# Side-chain swaps in a minibinder for a bacterial Knr4/Smi1-like protein

The surface covered by the binder combines a helical stretch bearing tyrosines and charged residues with neighbouring loops, where acidic side chains lie near exposed backbone. It belongs to a bacterial Knr4/Smi1-like domain-containing protein, and the binder is a 67-residue helical miniprotein.

Target sequence: MDCVSVKKNVIELEERLKITFPKPYFDFLCHIKADDVFEVEGSGIGLFSYSDIEERNETYEVRAYEPNYLMIGQDGDMGYFISTNTPNDHSIYANDLGALGSLQMNKAASDIFELINKFQ

Starting binder: NRELRRALRDVTEGFERRVGVAREVFRAALAAGERPPREVLEDYLARLDVLTRAYGVELEREIRRHQ

In silico complex, binder last:
Amino acid sequence: MDCVSVKKNVIELEERLKITFPKPYFDFLCHIKADDVFEVEGSGIGLFSYSDIEERNETYEVRAYEPNYLMIGQDGDMGYFISTNTPNDHSIYANDLGALGSLQMNKAASDIFELINKFQ
Amino acid sequence: NRELRRALRDVTEGFERRVGVAREVFRAALAAGERPPREVLEDYLARLDVLTRAYGVELEREIRRHQ
Repeated sequence: MDCVSVKKNVIELEERLKITFPKPYFDFLCHIKADDVFEVEGSGIGLFSYSDIEERNETYEVRAYEPNYLMIGQDGDMGYFISTNTPNDHSIYANDLGALGSLQMNKAASDIFELINKFQ
Repeated sequence: NRELRRALRDVTEGFERRVGVAREVFRAALAAGERPPREVLEDYLARLDVLTRAYGVELEREIRRHQ
């Protein structure tokens, strides 16, 4: 699958979700191929491709518990999120999937690439 | 298939951890006494339903991946 097709699919995802991805995260999605999970080396974190994001968010009913966040990855019981109502916020947040809506989001990284490189 | 059994065990362990966290949230909310206990219980039961359904989804996903 070429980069042009992936970029088109990412843009279509933004339209379906009615959000604008933070620029670094948009770039990340455009540079990985669609598959089940992008594994962050040195960690247990799996980052979703553009084709899996909607279904993965439905699985934990993220919209119901955290309407201003989108889950973009998972490490067992820990979810990883971006803010959906603050496009200039490039931060990656973490929260326990057993406590969505009950605990404050924790900033895990300043952007997706910092998260990926954090465990190198 | 050894790979599948390991994957299913990992999914199950993650589910058990999430349930444990949900139970701690429930216990803490009861202890705080700031909300009606019935409302706290209903929220807890609703969360368990979500986590249990998510567990089934994740198990099925692993089975399909190893076919």

The binder's first helix lies along the target loops holding Asp77 and Leu97 to Ser102. Its second helix runs from the latter loop across target Tyr60 toward Glu55 and Arg56. All structures and binding outcomes here are predictions, with no affinity measurements behind them.

Every swap is in the binder, and each design is compared with the working design, the best one so far.

## Design 1: Val50Thr

Val50Thr leaves the binder about as likely to bind, by the model. Valine, on the second helix, rests against target Tyr60 and Glu61. The similarly shaped threonine keeps that contact and adds hydrogen bonds to target Glu61 and Tyr65, perhaps only repaying the cost of taking its hydroxyl out of water. Valine stays.

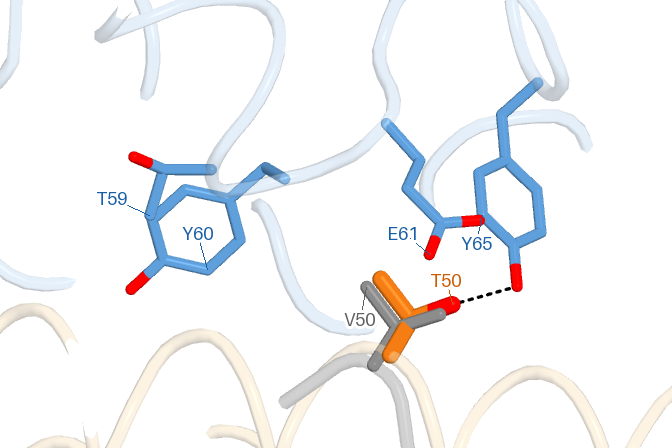
Val50Thr beside target Tyr60, Glu61 and Tyr65, with the old side chain gray, the new one orange and target residues blue. Throughout, dashed lines are the polar contacts of just the one model drawn; some don't hold up in repeat predictions, and the text doesn't count them.

## Design 2: Arg18Val/Val50Ala

With Arg18Val/Val50Ala, the model finds binding far less likely. Arg18 reaches from the first helix to target Tyr60, Asp77 and Leu97, and hydrogen-bonds to Tyr60 and the Gly76 backbone. The variant has no reliable placement on the target. Shortening both side chains may remove too much contact around Tyr60, and the pair is dropped.

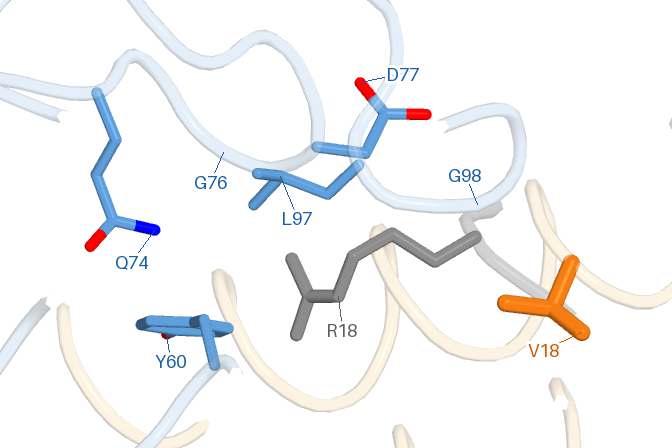
Arg18Val with target Tyr60, Gly76, Asp77 and Leu97.

## Design 3: Leu51Gln

Leu51Gln is more likely to bind, by the model, and becomes the working design. Leucine on the second helix lies against target Tyr60 and Gly98. Glutamine trades those contacts for a hydrogen bond to the target's Leu97 backbone, while binder Arg47 stops packing against Gly98. The exposed loop backbone plausibly welcomes a polar partner.

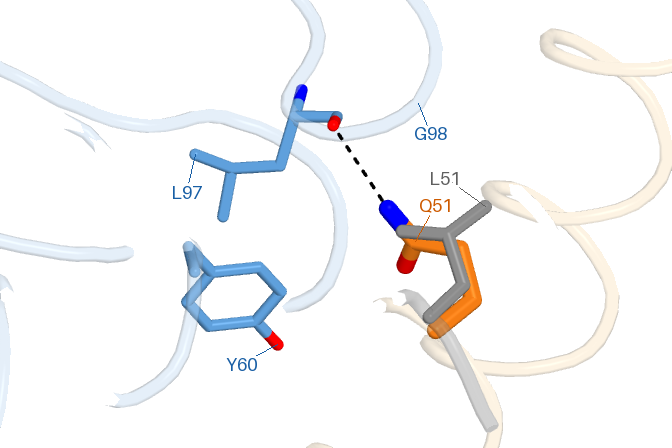
Leu51Gln among target Tyr60, Leu97 and Gly98.

## Design 4: Arg18Met/Arg47Lys

Arg18Met/Arg47Lys raises the modelled likelihood of binding, and both swaps carry forward. Met18 gives up arginine's hydrogen bonds but still touches target Tyr60, Asp77 and Leu97, suggesting that a long, flexible, nonpolar chain is enough here. Lys47, on the second helix, retains hydrogen bonds to target Ser102 and the Leu100 backbone, losing Tyr65 and the Gly98 backbone. Binder Gln51 also loses its backbone bond. These losses do not explain the gain, and neither swap can be credited alone.

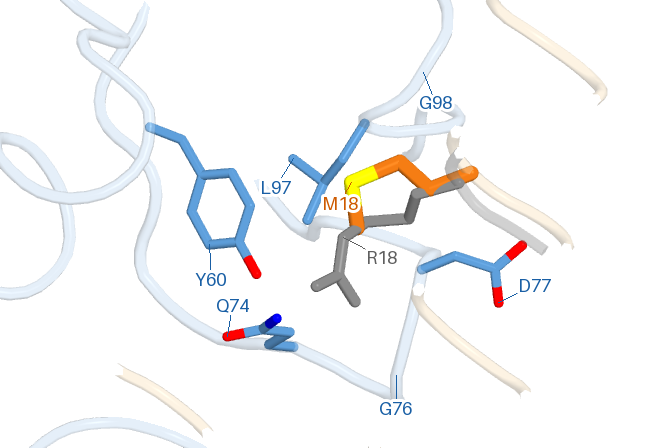
Arg18Met with target Tyr60, Gly76, Asp77 and Leu97.

## Design 5: Gly14Leu/Val50Arg

The Gly14Leu/Val50Arg variant is much less likely to bind, by the model, and is set aside. Gly14 on the first helix only grazes target Asp77, while Val50 sits against target Tyr60 and Glu61. No dependable complex emerges. Both replacements add considerable bulk, so either could hold the helices away from the surface.

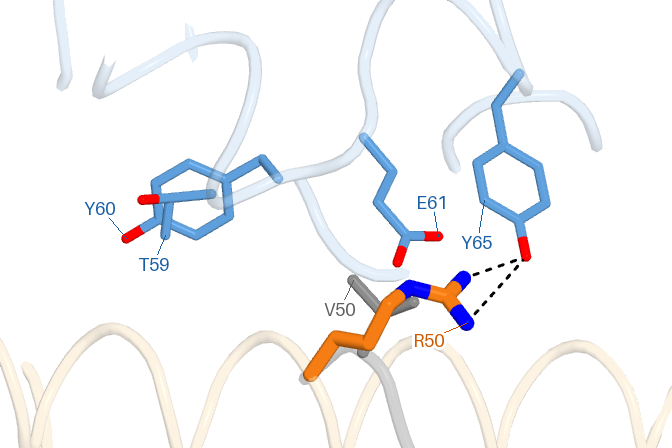
Val50Arg near target Thr59, Tyr60, Glu61 and Tyr65.

## Design 6: Val21Ala/Lys47Tyr

Val21Ala/Lys47Tyr sharply lowers the predicted chance of binding. Val21 on the first helix covers target Asp96, Gly98 and Ala99, and Lys47 hydrogen-bonds to the same loop. The variant's position is too uncertain to read contacts. A rigid tyrosine probably cannot imitate lysine's flexible reach and charged tip, though the swaps are not separated here. The working design stands.

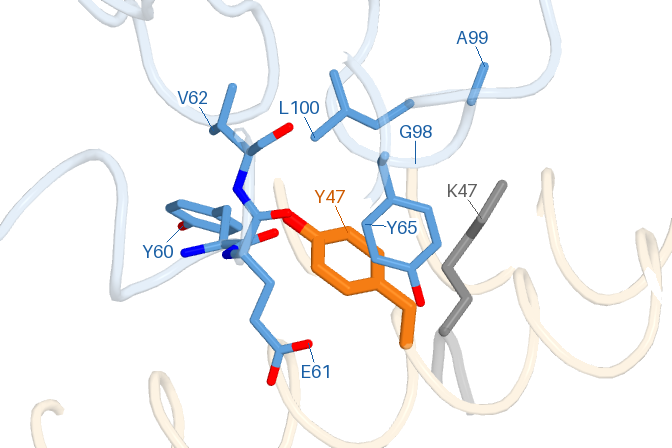
Lys47Tyr, laid onto the earlier design's pose, near target Tyr65, Gly98, Ala99 and Leu100.

## Design 7: Val21Ala/Glu58Asp

By the model, Val21Ala/Glu58Asp is more likely to bind, so it becomes the working design. Ala21 touches only target Gly98. On the second helix, the shorter Asp58 keeps the hydrogen bond to target Tyr60 and exchanges the one to Gln74 for a salt bridge with Arg56. Binder Gln51 gains a bond to the target's Gly98 backbone. The new charge pair is a plausible contributor, and alanine's presence here points toward Lys47Tyr as the trouble in design 6.

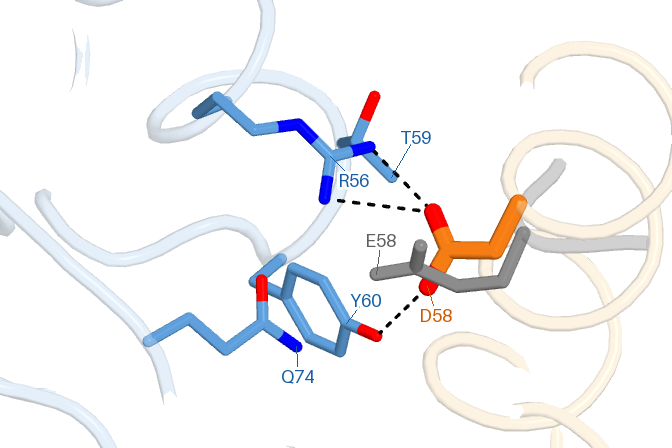
Glu58Asp with target Arg56, Tyr60 and Gln74.

## Design 8: Glu13Arg

Glu13Arg makes no real difference to the modelled likelihood of binding. Neither side chain at this first-helix position keeps a steady hold on the target, which probably explains why reversing the charge matters so little. Glutamate is retained.

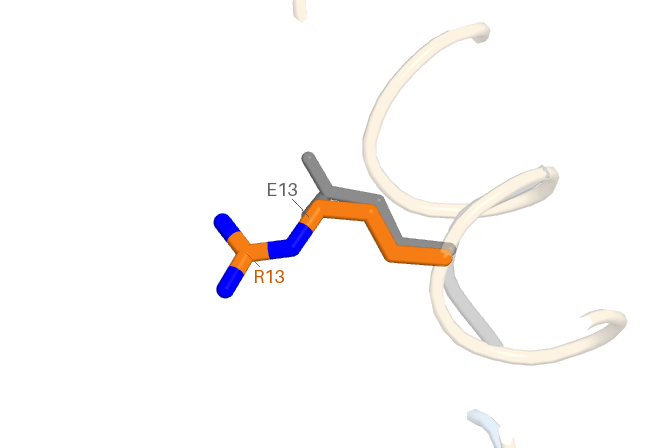
Glu13Arg, with no target residue close enough to draw.

## Design 9: Val57Glu/Arg65Ile

After Val57Glu/Arg65Ile, binding is far less likely, by the model. Val57 on the second helix leans on target Thr59. Glutamate hydrogen-bonds to that threonine but brings its negative charge close to target Glu55, a likely penalty. Ile65 loses arginine's faint contact with target Val37. Binder Lys47 and Gln51 also lose hydrogen bonds to target Ser102 and Gly98, respectively. Neither swap is kept.

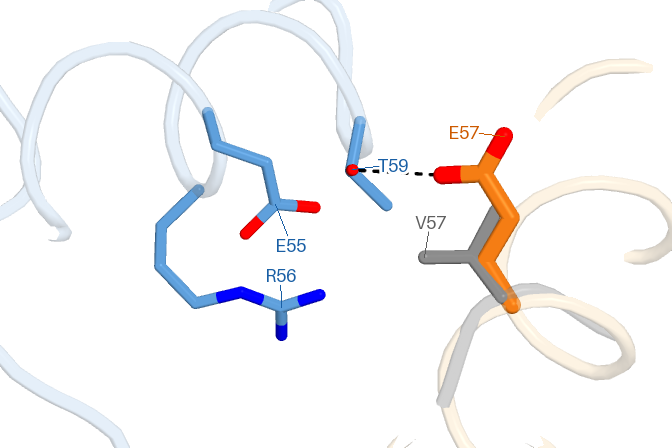
Val57Glu near target Glu55, Arg56 and Thr59.

## Design 10: Arg17Met/Val50Phe

The model rates Arg17Met/Val50Phe much less likely to bind, and the pair is discarded. Arg17 on the first helix forms a salt bridge with target Asp77, which methionine cannot do. Phenylalanine puts a large ring where valine meets target Tyr60 and Glu61. Lost attraction or crowding could be responsible, but the model settles on no arrangement that would tell them apart.

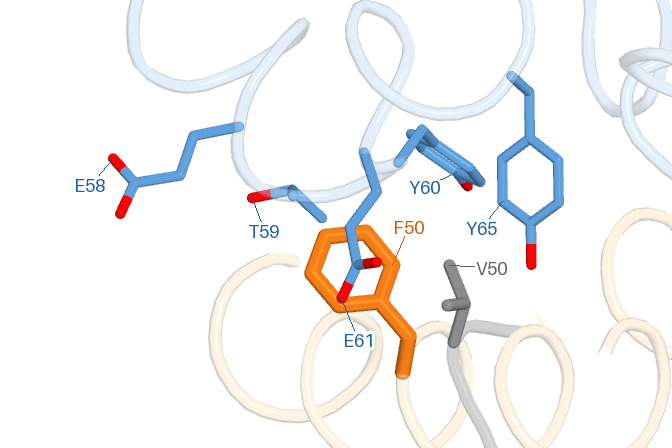
Val50Phe, laid onto the earlier design's pose, near target Tyr60, Glu61 and Tyr65.

## Design 11: Gly14Ala/Gln51Leu

Gly14Ala/Gln51Leu is more likely to bind, by the model, and takes over as the working design. Alanine's methyl group meets target Gly76 and Asp77, where glycine hardly reached, and alanine generally steadies a helix. Leu51 gives up the backbone hydrogen bond and again lies against target Tyr60 and Gly98. Binder Lys47 exchanges its bond to target Ser102 for one to the Leu97 backbone. Since glutamine beat leucine in design 3, either Ala14 drives this gain or the preference at 51 depends on its surroundings.

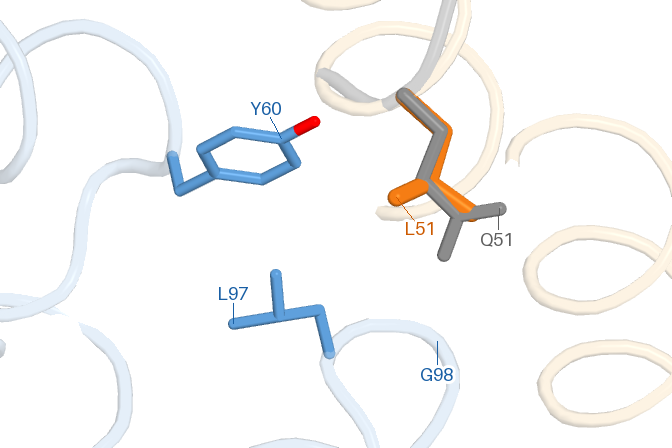
Gln51Leu among target Tyr60, Leu97 and Gly98.

## Design 12: Thr12Asp

With Thr12Asp, predicted binding is about as likely as before. This first-helix position makes no lasting target contact with either residue, so the added charge seems to have nothing to act on. Threonine stays.

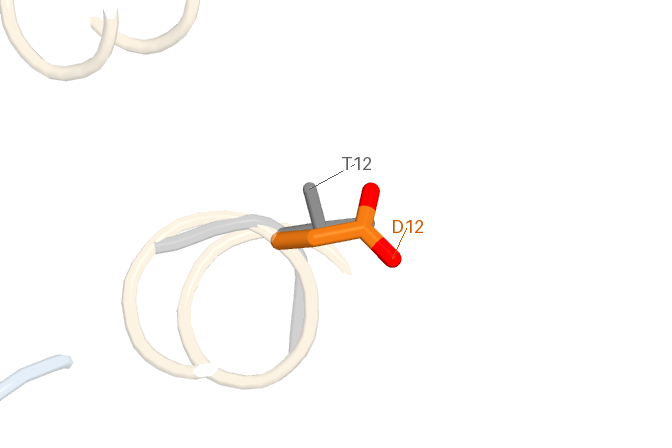
Thr12Asp, with no target residue near enough to show.

## Design 13: Lys47Met/Arg61Asp

Lys47Met/Arg61Asp makes binding far less likely in the model and is not adopted. Lys47 donates hydrogen bonds to the target backbone at Leu97 and Leu100, which methionine's side chain cannot supply. Arg61, late in the second helix, pairs with target Glu55 despite lying near Arg56, and aspartate would be expected to repel that glutamate. With no trustworthy placement, either loss could be to blame.

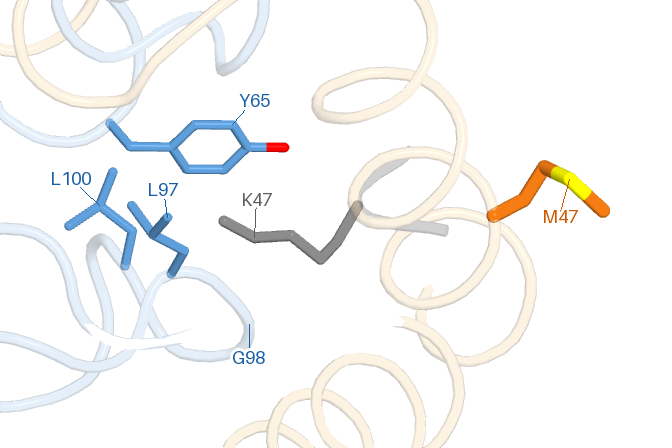
Lys47Met, laid onto the earlier design's pose, with target Tyr65, Leu97, Gly98 and Leu100.

## Design 14: Arg17Val/Ala21Arg

Arg17Val/Ala21Arg is neither clearly more nor less likely to bind, by the model. Val17 still touches target Asp77 but loses the salt bridge, while Arg21 makes a new one with target Asp96. Binder Arg61 also loses its pairing with target Glu55. Gains and losses may cancel. The working design is unchanged, but the bridge from position 17 appears dispensable in this setting.

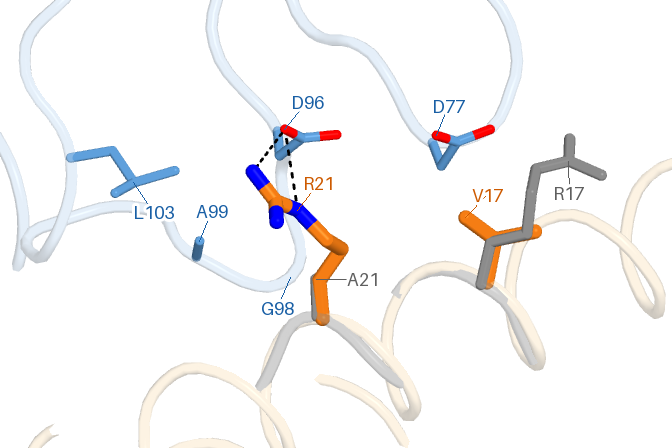
Ala21Arg and Arg17Val near target Asp77, Asp96 and Gly98.

## Design 15: Val25Thr/Val50Gly

The modelled chance of binding holds steady with Val25Thr/Val50Gly, and neither swap carries forward. Thr25 on the first helix preserves valine's contacts with target Ala99 and Ser102. Gly50 loses target Tyr60 and only brushes Glu61. Binder Ala54 gains contact with target Thr59, while Lys47, Leu51 and Arg61 shed contacts. Position 50 apparently tolerates shrinking, which makes Arg18Val the likelier culprit in design 2.

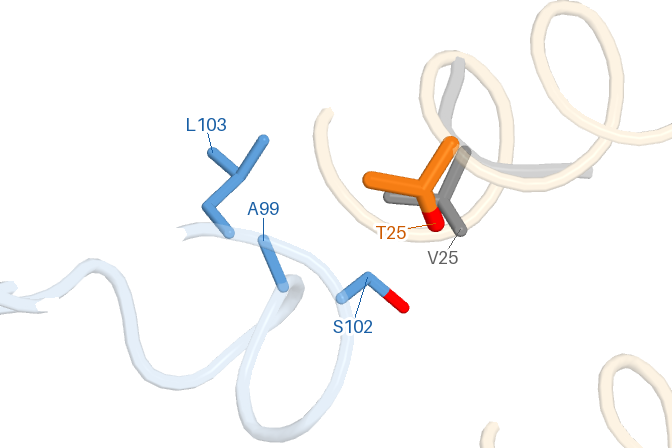
Val25Thr beside target Ala99 and Ser102.

## Design 16: Ala21Val/Arg65Ser

For Ala21Val/Arg65Ser, the model makes binding much less likely and finds no convincing complex. In the working design, Ala21 touches target Gly98 and Arg65, at the end of the second helix, forms a salt bridge with target Glu39. Serine cannot replace that bridge. Valine was accommodated at 21 earlier, so suspicion leans toward Ser65, though the surroundings have since changed. Both swaps are dropped.

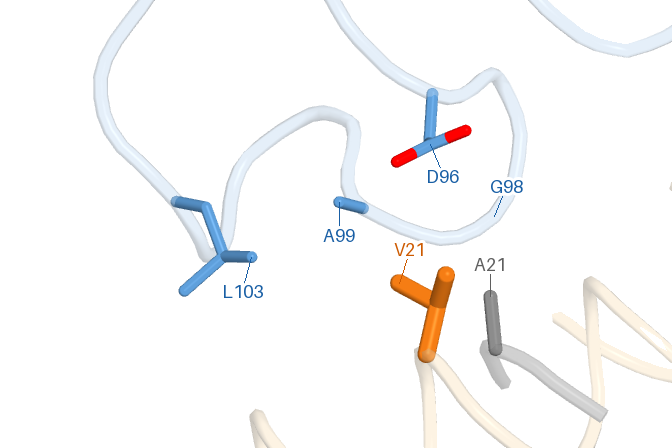
Ala21Val near target Asp96, Gly98 and Ala99.

## Design 17: Ala21Asn/Arg61Trp

Ala21Asn/Arg61Trp is far less likely to bind, by the model, and is not kept. Asn21 trades contact with target Gly98 for a hydrogen bond to Asp96. Trp61 makes no steady contact, abandoning target Glu55 and Arg56, and binder Lys47 loses its bond to the target's Leu97 backbone. The Glu55 bridge also disappears harmlessly in designs 14 and 15, so its loss alone does not explain the drop.

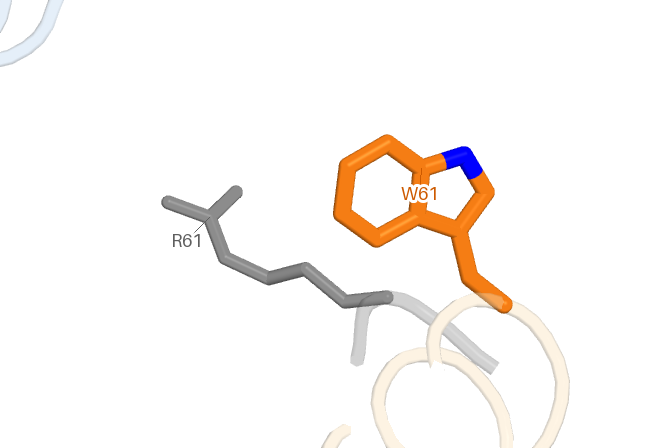
Arg61Trp, with the old binder laid onto the new pose and no target residue close enough to draw.

## What this target wants from a binder

The best overall is design 11, which carries Gly14Ala/Arg18Met/Val21Ala/Arg47Lys/Glu58Asp, with leucine restored at 51. By the model, it is far more likely to bind than the starting binder, and its interface is confidently predicted.

Final binder: NRELRRALRDVTEAFERMVGAAREVFRAALAAGERPPREVLEDYLAKLDVLTRAYGVDLEREIRRHQ

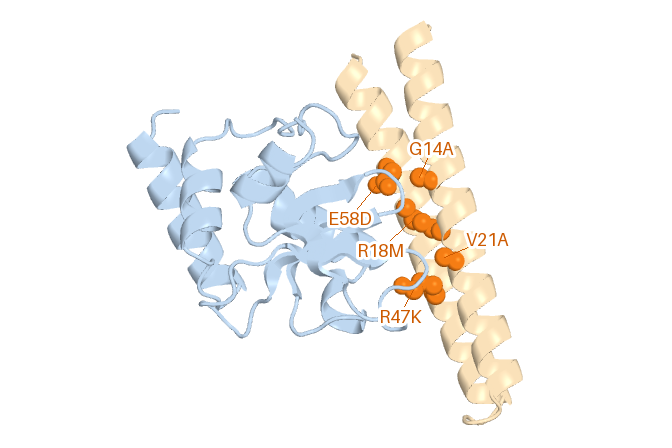
The final complex, with the target pale blue, the binder pale orange and side chains that differ from the start as orange spheres.

The predictions favor nonpolar contact around target Tyr60, supplied by binder Met18, Val50, Leu51 and Ala54. Position 18 appears to need a long side chain, while 50 accepts small ones and 51 can be leucine or glutamine, depending on context. Along the target loops, they favor alanine at binder positions 14 and 21, although 21 also accommodates arginine. Position 25 takes valine or threonine, and 47 suits a flexible, positive donor that reaches the target backbone.

Around this centre, the favored design matches charges: binder Asp58 with target Arg56, and binder Arg17, Arg53, Arg61 and Arg65 with target Asp77, Glu61, Glu55 and Glu39, respectively. Changes at binder positions 12 and 13 offer little.

The predictions argue against bulk at binder positions 14 and 50, valine at 18, an acid at 57, and replacing the positive residues at 47, 61 or 65. Each warning comes from paired swaps, so the blame on any single residue remains an inference.